Researcher: The target is a bacterial DNA-binding transcriptional regulator of the PadR family: MAREQLKTLTEPMYYILLTLTDPQHGYGIMQEVDRRTEGRVKIGAGTLYNLLSRFEEENIIVQMAEENRRKIYTITDKGLDILKDEYQRLKQLVSDGRDILEGRRWPNEK

The starting design is an 86-residue minibinder: DQEEFLESIKRVARRHARRKLRSVRRKARRLGISDEELERLVEINGVEEYVEQVRKAKNVLEVGEASYAVFRGFKRTLRQIAERAQ

How does it sit?

Modeller: It uses helices 1 and 4. On helix 1, Phe5 rests against target Ile75, Ile9 and Val12 meet target Pro23, and His16 and Arg19 engage target Glu67. On helix 4, Val60, Leu61, Ser67 and Phe71 lie along the target's strands and nearby loops. These structures, like every gain, loss or neutral effect that follows, are computed rather than measured.

Researcher: The first round swaps two binder residues, His16Met and Asn59Phe. What happens?

Modeller: The pair is predicted to be very damaging. Binder His16 was hydrogen bonded to target Glu67, and the binder's loop residue Asn59 grazed target Asp77. The variant has no reliable placement, and neither swap can be singled out. The start remains the working design.

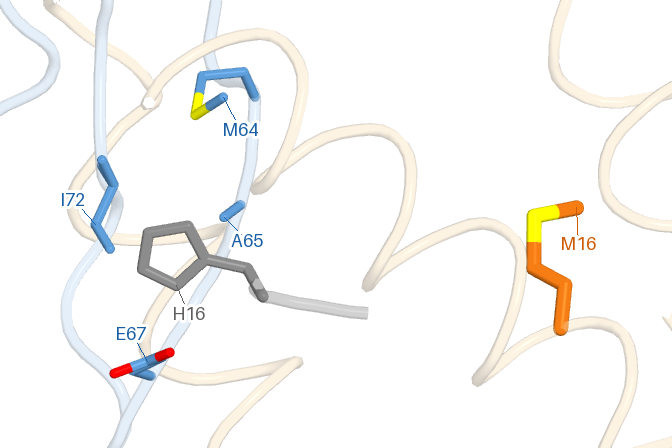
His16Met overlaid on the earlier pose near target Met64, Ala65 and Glu67, with the old side chain gray, the new one orange and target residues blue. In every panel, a dashed line is a polar contact in that particular model; the text counts only contacts that most of the models share.

Researcher: What about Gln2Lys with Ser8Arg?

Modeller: Together they are predicted to be advantageous. Neither helix 1 position made much contact before. Now Lys2 forms a salt bridge with target Asp81, while Arg8 pairs with target Asp22 and hydrogen bonds to the backbone of target Thr21. Matching these acidic residues probably helps, and both swaps enter the working design.

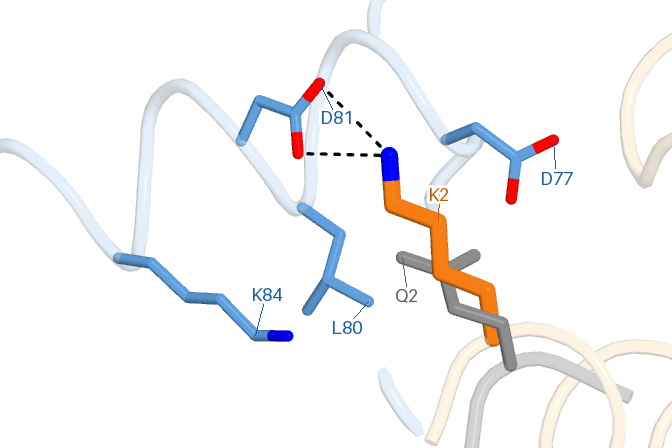
Gln2Lys beside target Asp77, Leu80, Asp81 and Lys84.

Researcher: And Arg8Glu with Arg19Pro?

Modeller: They are predicted to destabilize the complex severely, leaving no dependable pose. The arginines formed salt bridges with target Asp22 and Glu67, respectively. Glutamate could repel the aspartate, and proline could disrupt helix 1. Both arginines stay.

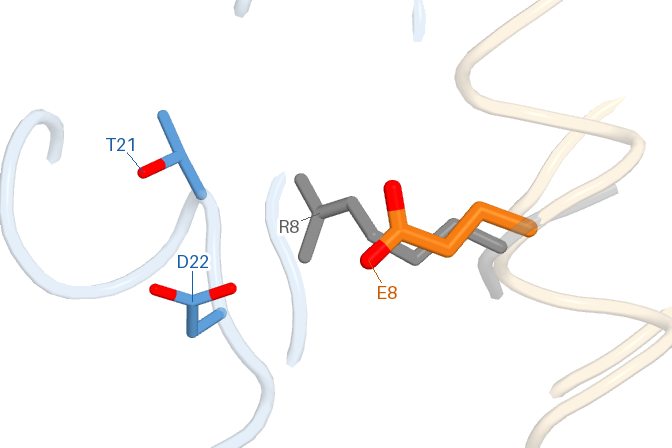
Arg8Glu overlaid on the earlier pose, beside target Thr21 and Asp22.

Researcher: What does His16Met do alone?

Modeller: It is predicted to stabilize the complex greatly, and it is kept. The hydrogen bond to target Glu67 gives way to packing against target Met64 and Ala65, a nonpolar patch that seems to suit a flexible hydrophobic chain. This casts suspicion on Asn59Phe in the first round, although the background differed.

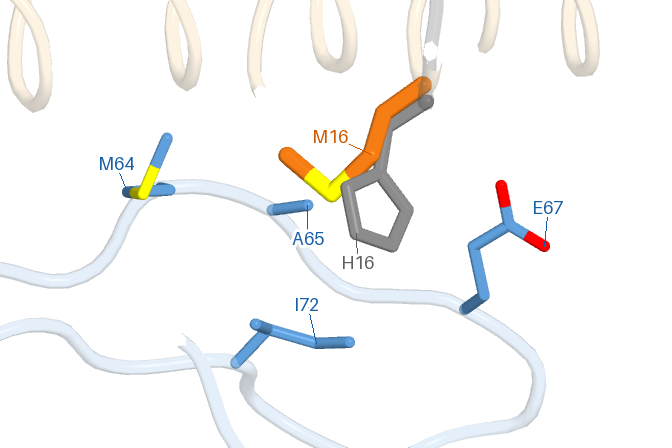
His16Met among target Met64, Ala65, Glu67 and Ile72.

Researcher: How do Arg8Val and Leu61Phe fare?

Modeller: This round is predicted to be highly damaging, so neither is retained. Valine loses the arginine's links to target Thr21 and Asp22. On helix 4, leucine touched target Asn59, Val62 and Thr76, whereas phenylalanine keeps only the first. Binder Val60 also loses its hold on target Asp77. Any of these losses could matter.

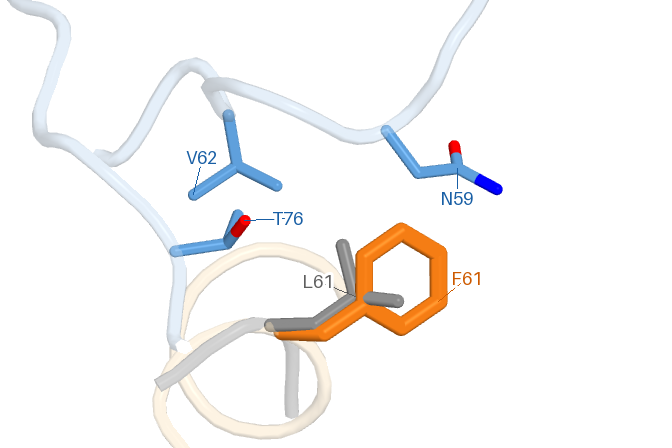
Leu61Phe with target Asn59, Val62 and Thr76.

Researcher: What of Val12Ile with Leu61Lys?

Modeller: They are predicted to be tolerated, with no clear gain, so the working design stands. Isoleucine meets target Pro23 as valine did, while lysine keeps only target Asn59. That suggests the leucine's wider contacts are dispensable, unless isoleucine compensates.

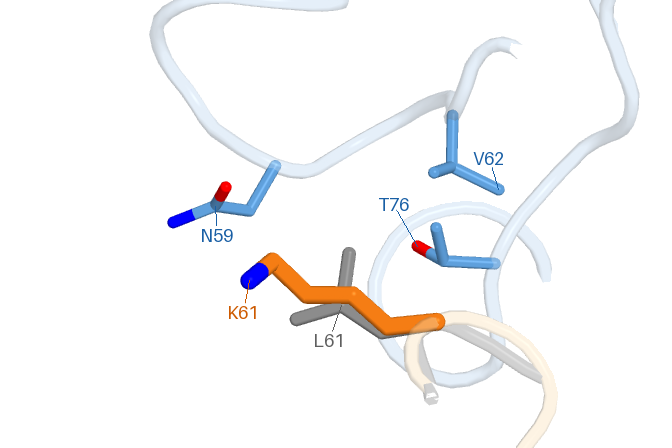
Leu61Lys with target Asn59, Val62 and Thr76.

Researcher: And Gly64Arg?

Modeller: It is predicted to destabilize the complex sharply and is dropped. This helix 4 glycine just brushes target Val62, Gln63 and Met64, and arginine leaves no credible placement. The helix probably runs too close to that strand to admit a long side chain.

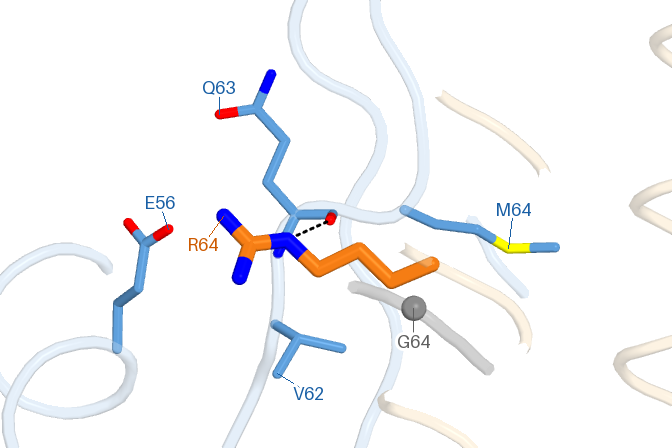
Gly64Arg near target Glu56, Val62, Gln63 and Met64.

Researcher: What follows from Phe5Ser with Lys20Gly?

Modeller: The combination is predicted to be very damaging and is set aside. Binder Phe5 nestled against target Thr21, Ile75 and Leu80, where serine makes no lasting contact. Binder Lys20 only skimmed target Glu67, but glycine loses even that and may loosen helix 1.

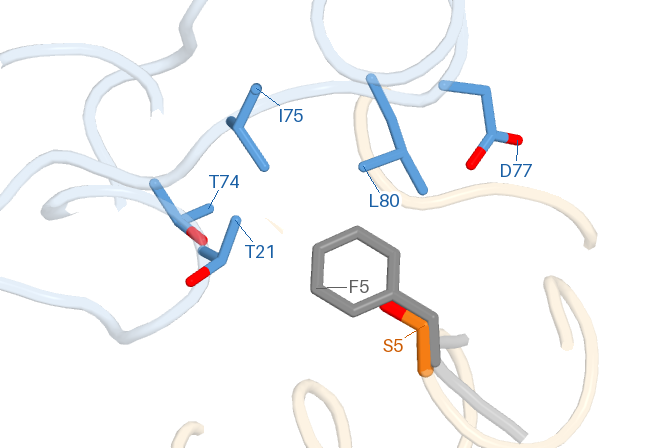
Phe5Ser facing target Thr21, Ile75 and Leu80.

Researcher: How about Glu65Ile?

Modeller: The predicted effect is neutral, and the glutamate stays. This helix 4 residue hardly reaches target Val62, and isoleucine adds only a glancing touch on target Gln63, so the position seems peripheral.

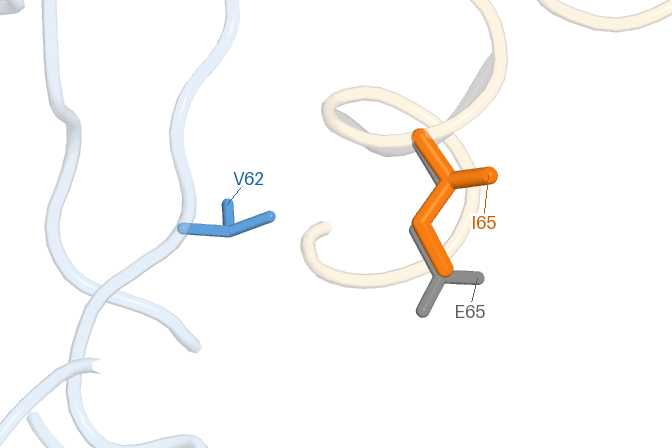
Glu65Ile beside target Val62.

Researcher: And Lys2Met with Asn59Met?

Modeller: These are predicted to be severely damaging, with no trustworthy pose, and neither is kept. Methionine cannot reproduce the lysine's salt bridge to target Asp81. Binder Asn59 has little target contact but might support its own loop, though this pairing cannot separate the two effects.

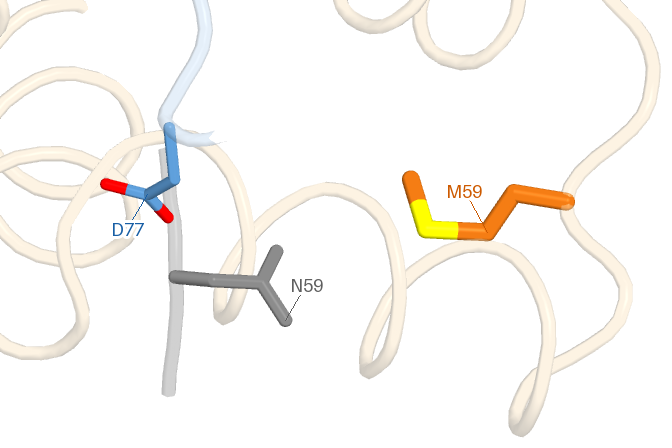
Asn59Met overlaid on the earlier pose, near target Asp77.

Researcher: What does Ala13Trp do?

Modeller: It is predicted to be tolerated, without enough benefit to carry forward. Alanine on helix 1 scarcely reached target Met64, while tryptophan lies against it and hydrogen bonds to its backbone. However, binder Met16 loses its packing, and binder Val60 its backbone hydrogen bond to target Asp77. The gains and losses may cancel.

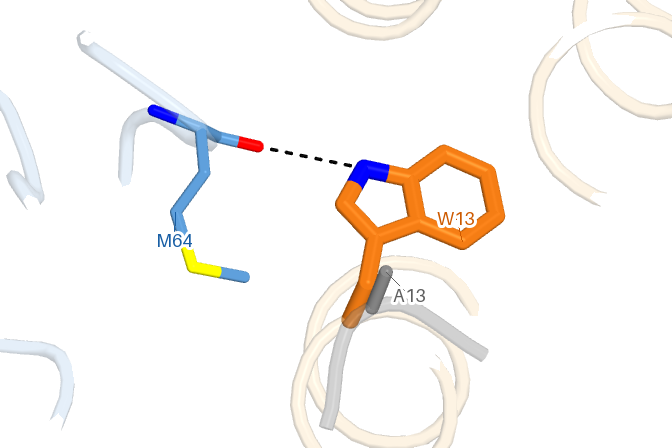
Ala13Trp beside target Met64.

Researcher: What about Gly64Leu with Glu65Asp?

Modeller: They are predicted to destabilize the complex greatly and are discarded. Both original residues touched the target's strand only lightly, and the variant cannot be placed reliably. Leucine may crowd that strand, and aspartate may weaken helix 4.

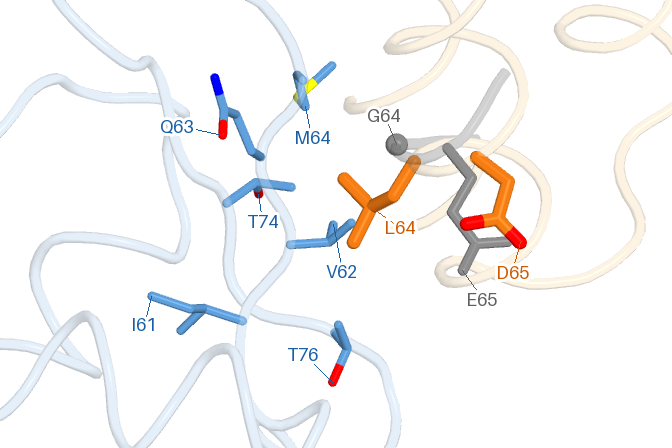
Gly64Leu and Glu65Asp overlaid on the earlier pose, near target Val62, Gln63 and Met64.

Researcher: And Lys2Arg with Tyr68Asn?

Modeller: This pair is predicted to be advantageous and joins the working design. Arginine keeps the salt bridge to target Asp81 and adds one to target Asp77. On helix 4, asparagine preserves tyrosine's packing against target Gln63 and Met64 and the backbone hydrogen bond with the latter, while adding a hydrogen bond to that glutamine. Binder Lys20 also pairs with target Glu67. Either swap, or both, could supply the benefit.

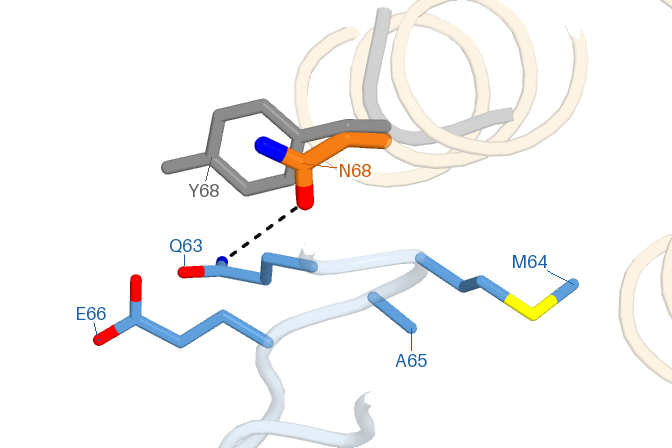
Tyr68Asn along target Gln63, Met64, Ala65 and Glu66.

Researcher: How does Arg2Trp fare?

Modeller: It is predicted to be highly damaging, so arginine stays. Tryptophan lies against target Asp77, Leu80 and Asp81 but cannot form the salt bridges. This acidic patch appears to reward positive charge more than bulk.

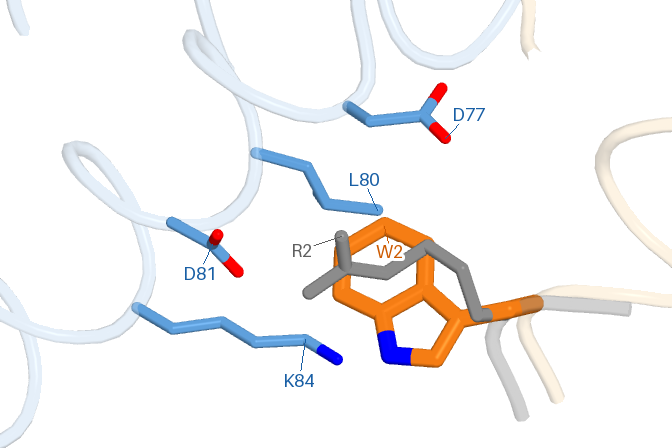
Arg2Trp beside target Asp77, Leu80, Asp81 and Lys84.

Researcher: What happens with Gly64Lys?

Modeller: Lysine is predicted to destabilize the complex strongly and is not adopted. It presses on target Val62, which glycine only brushed, but binder Val60 loses its hydrogen bond to target Asp77, and binder Lys20 its salt bridge to target Glu67. Making room for the side chain may shift the binder.

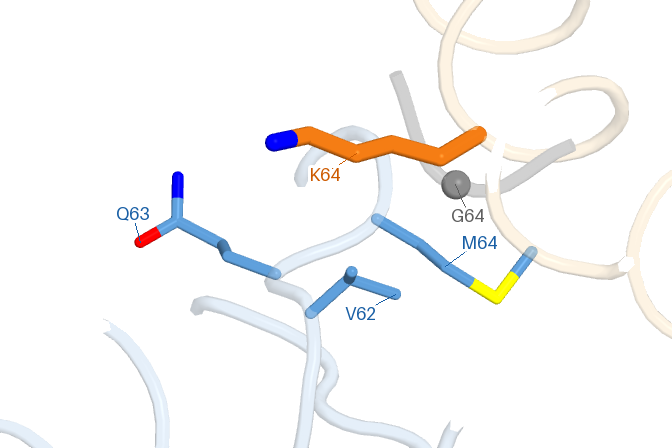
Gly64Lys facing target Val62, Gln63 and Met64.

Researcher: And Ser67Leu?

Modeller: That swap is predicted to be very damaging, and serine remains. Leucine contacts target Met64 and Ala65 from helix 4, but gives up serine's hydrogen bond to the backbone of target Met64. Binder Met16 also loses contact with that residue. A small hydroxyl seems to fit better than a larger hydrophobic group.

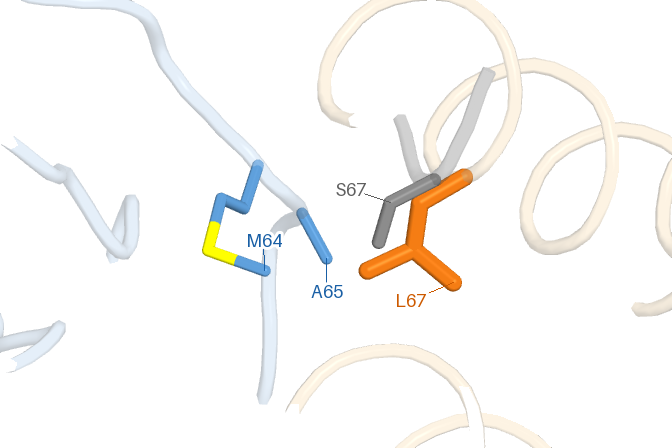
Ser67Leu with target Met64 and Ala65.

Researcher: What about Gly64Val with Ser67Met?

Modeller: A large destabilization is predicted, and neither is kept. Valine makes fuller contact than glycine with target Val62 and Met64, while the new methionine only grazes the latter and lacks serine's hydrogen bond. Crowding and the missing bond could both contribute.

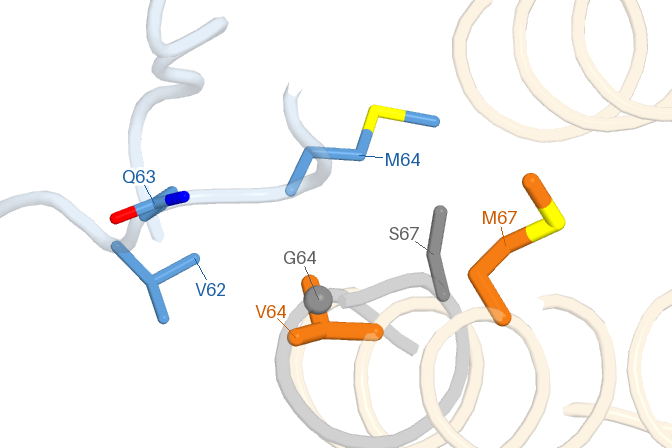
Gly64Val and Ser67Met along target Val62, Gln63 and Met64.

Researcher: And Leu61Asp with Gly64Asp?

Modeller: They are predicted to be severely damaging, and no convincing pose emerges. Leucine rested against target Asn59, Val62 and Thr76, with glycine close to the strand. Burying negative charges there without partners would probably be costly.

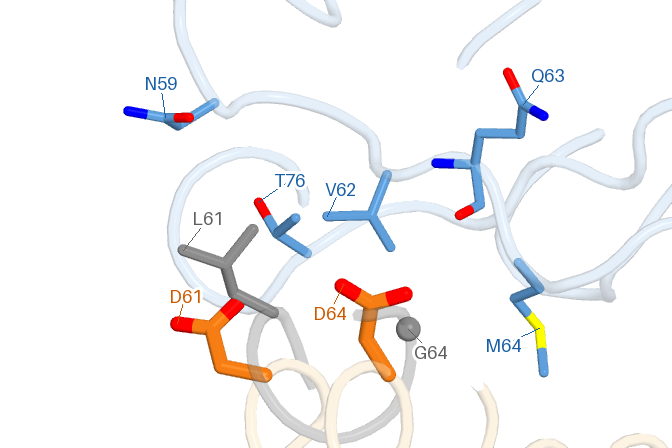
Leu61Asp and Gly64Asp overlaid on the earlier pose, near target Asn59, Val62, Met64 and Thr76.

Researcher: Which design ranks best overall?

Modeller: The one carrying Gln2Arg, Ser8Arg, His16Met and Tyr68Asn. It has a confidently modelled interface and is predicted to form a far more stable complex than the start. Its sequence is: DREEFLERIKRVARRMARRKLRSVRRKARRLGISDEELERLVEINGVEEYVEQVRKAKNVLEVGEASNAVFRGFKRTLRQIAERAQ

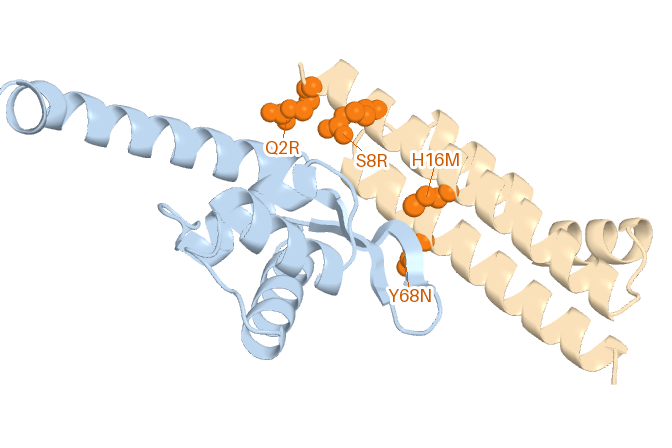
The whole final complex, with the target pale blue, the binder pale orange and side chains that differ from the start as orange spheres.

Researcher: What does this target want from a binder?

Modeller: On helix 1, the predictions favor positive side chains at position 2, facing target Asp77 and Asp81, and position 8, facing target Asp22. They also favor hydrophobic packing, with Phe5 against target Ile75 and Leu80, Ile9 and Val12 at target Pro23, and Met16 against target Met64. Single swaps support positions 2 and 16, while the rest depends on paired swaps or contacts alone.

On helix 4, they favor a close approach to the target's strand, with glycine at 64, a small hydrogen bonding serine at 67 and possibly asparagine at 68. Binder Val60 and Leu61 add packing, though position 61 shows some latitude, as do 12, 13 and 65.

They argue against removing the positive charges at binder positions 2 and 8 or enlarging positions 64 and 67. Paired swaps also suggest caution about shrinking Phe5, putting proline or glycine into helix 1, or making the binder's Asn59 hydrophobic.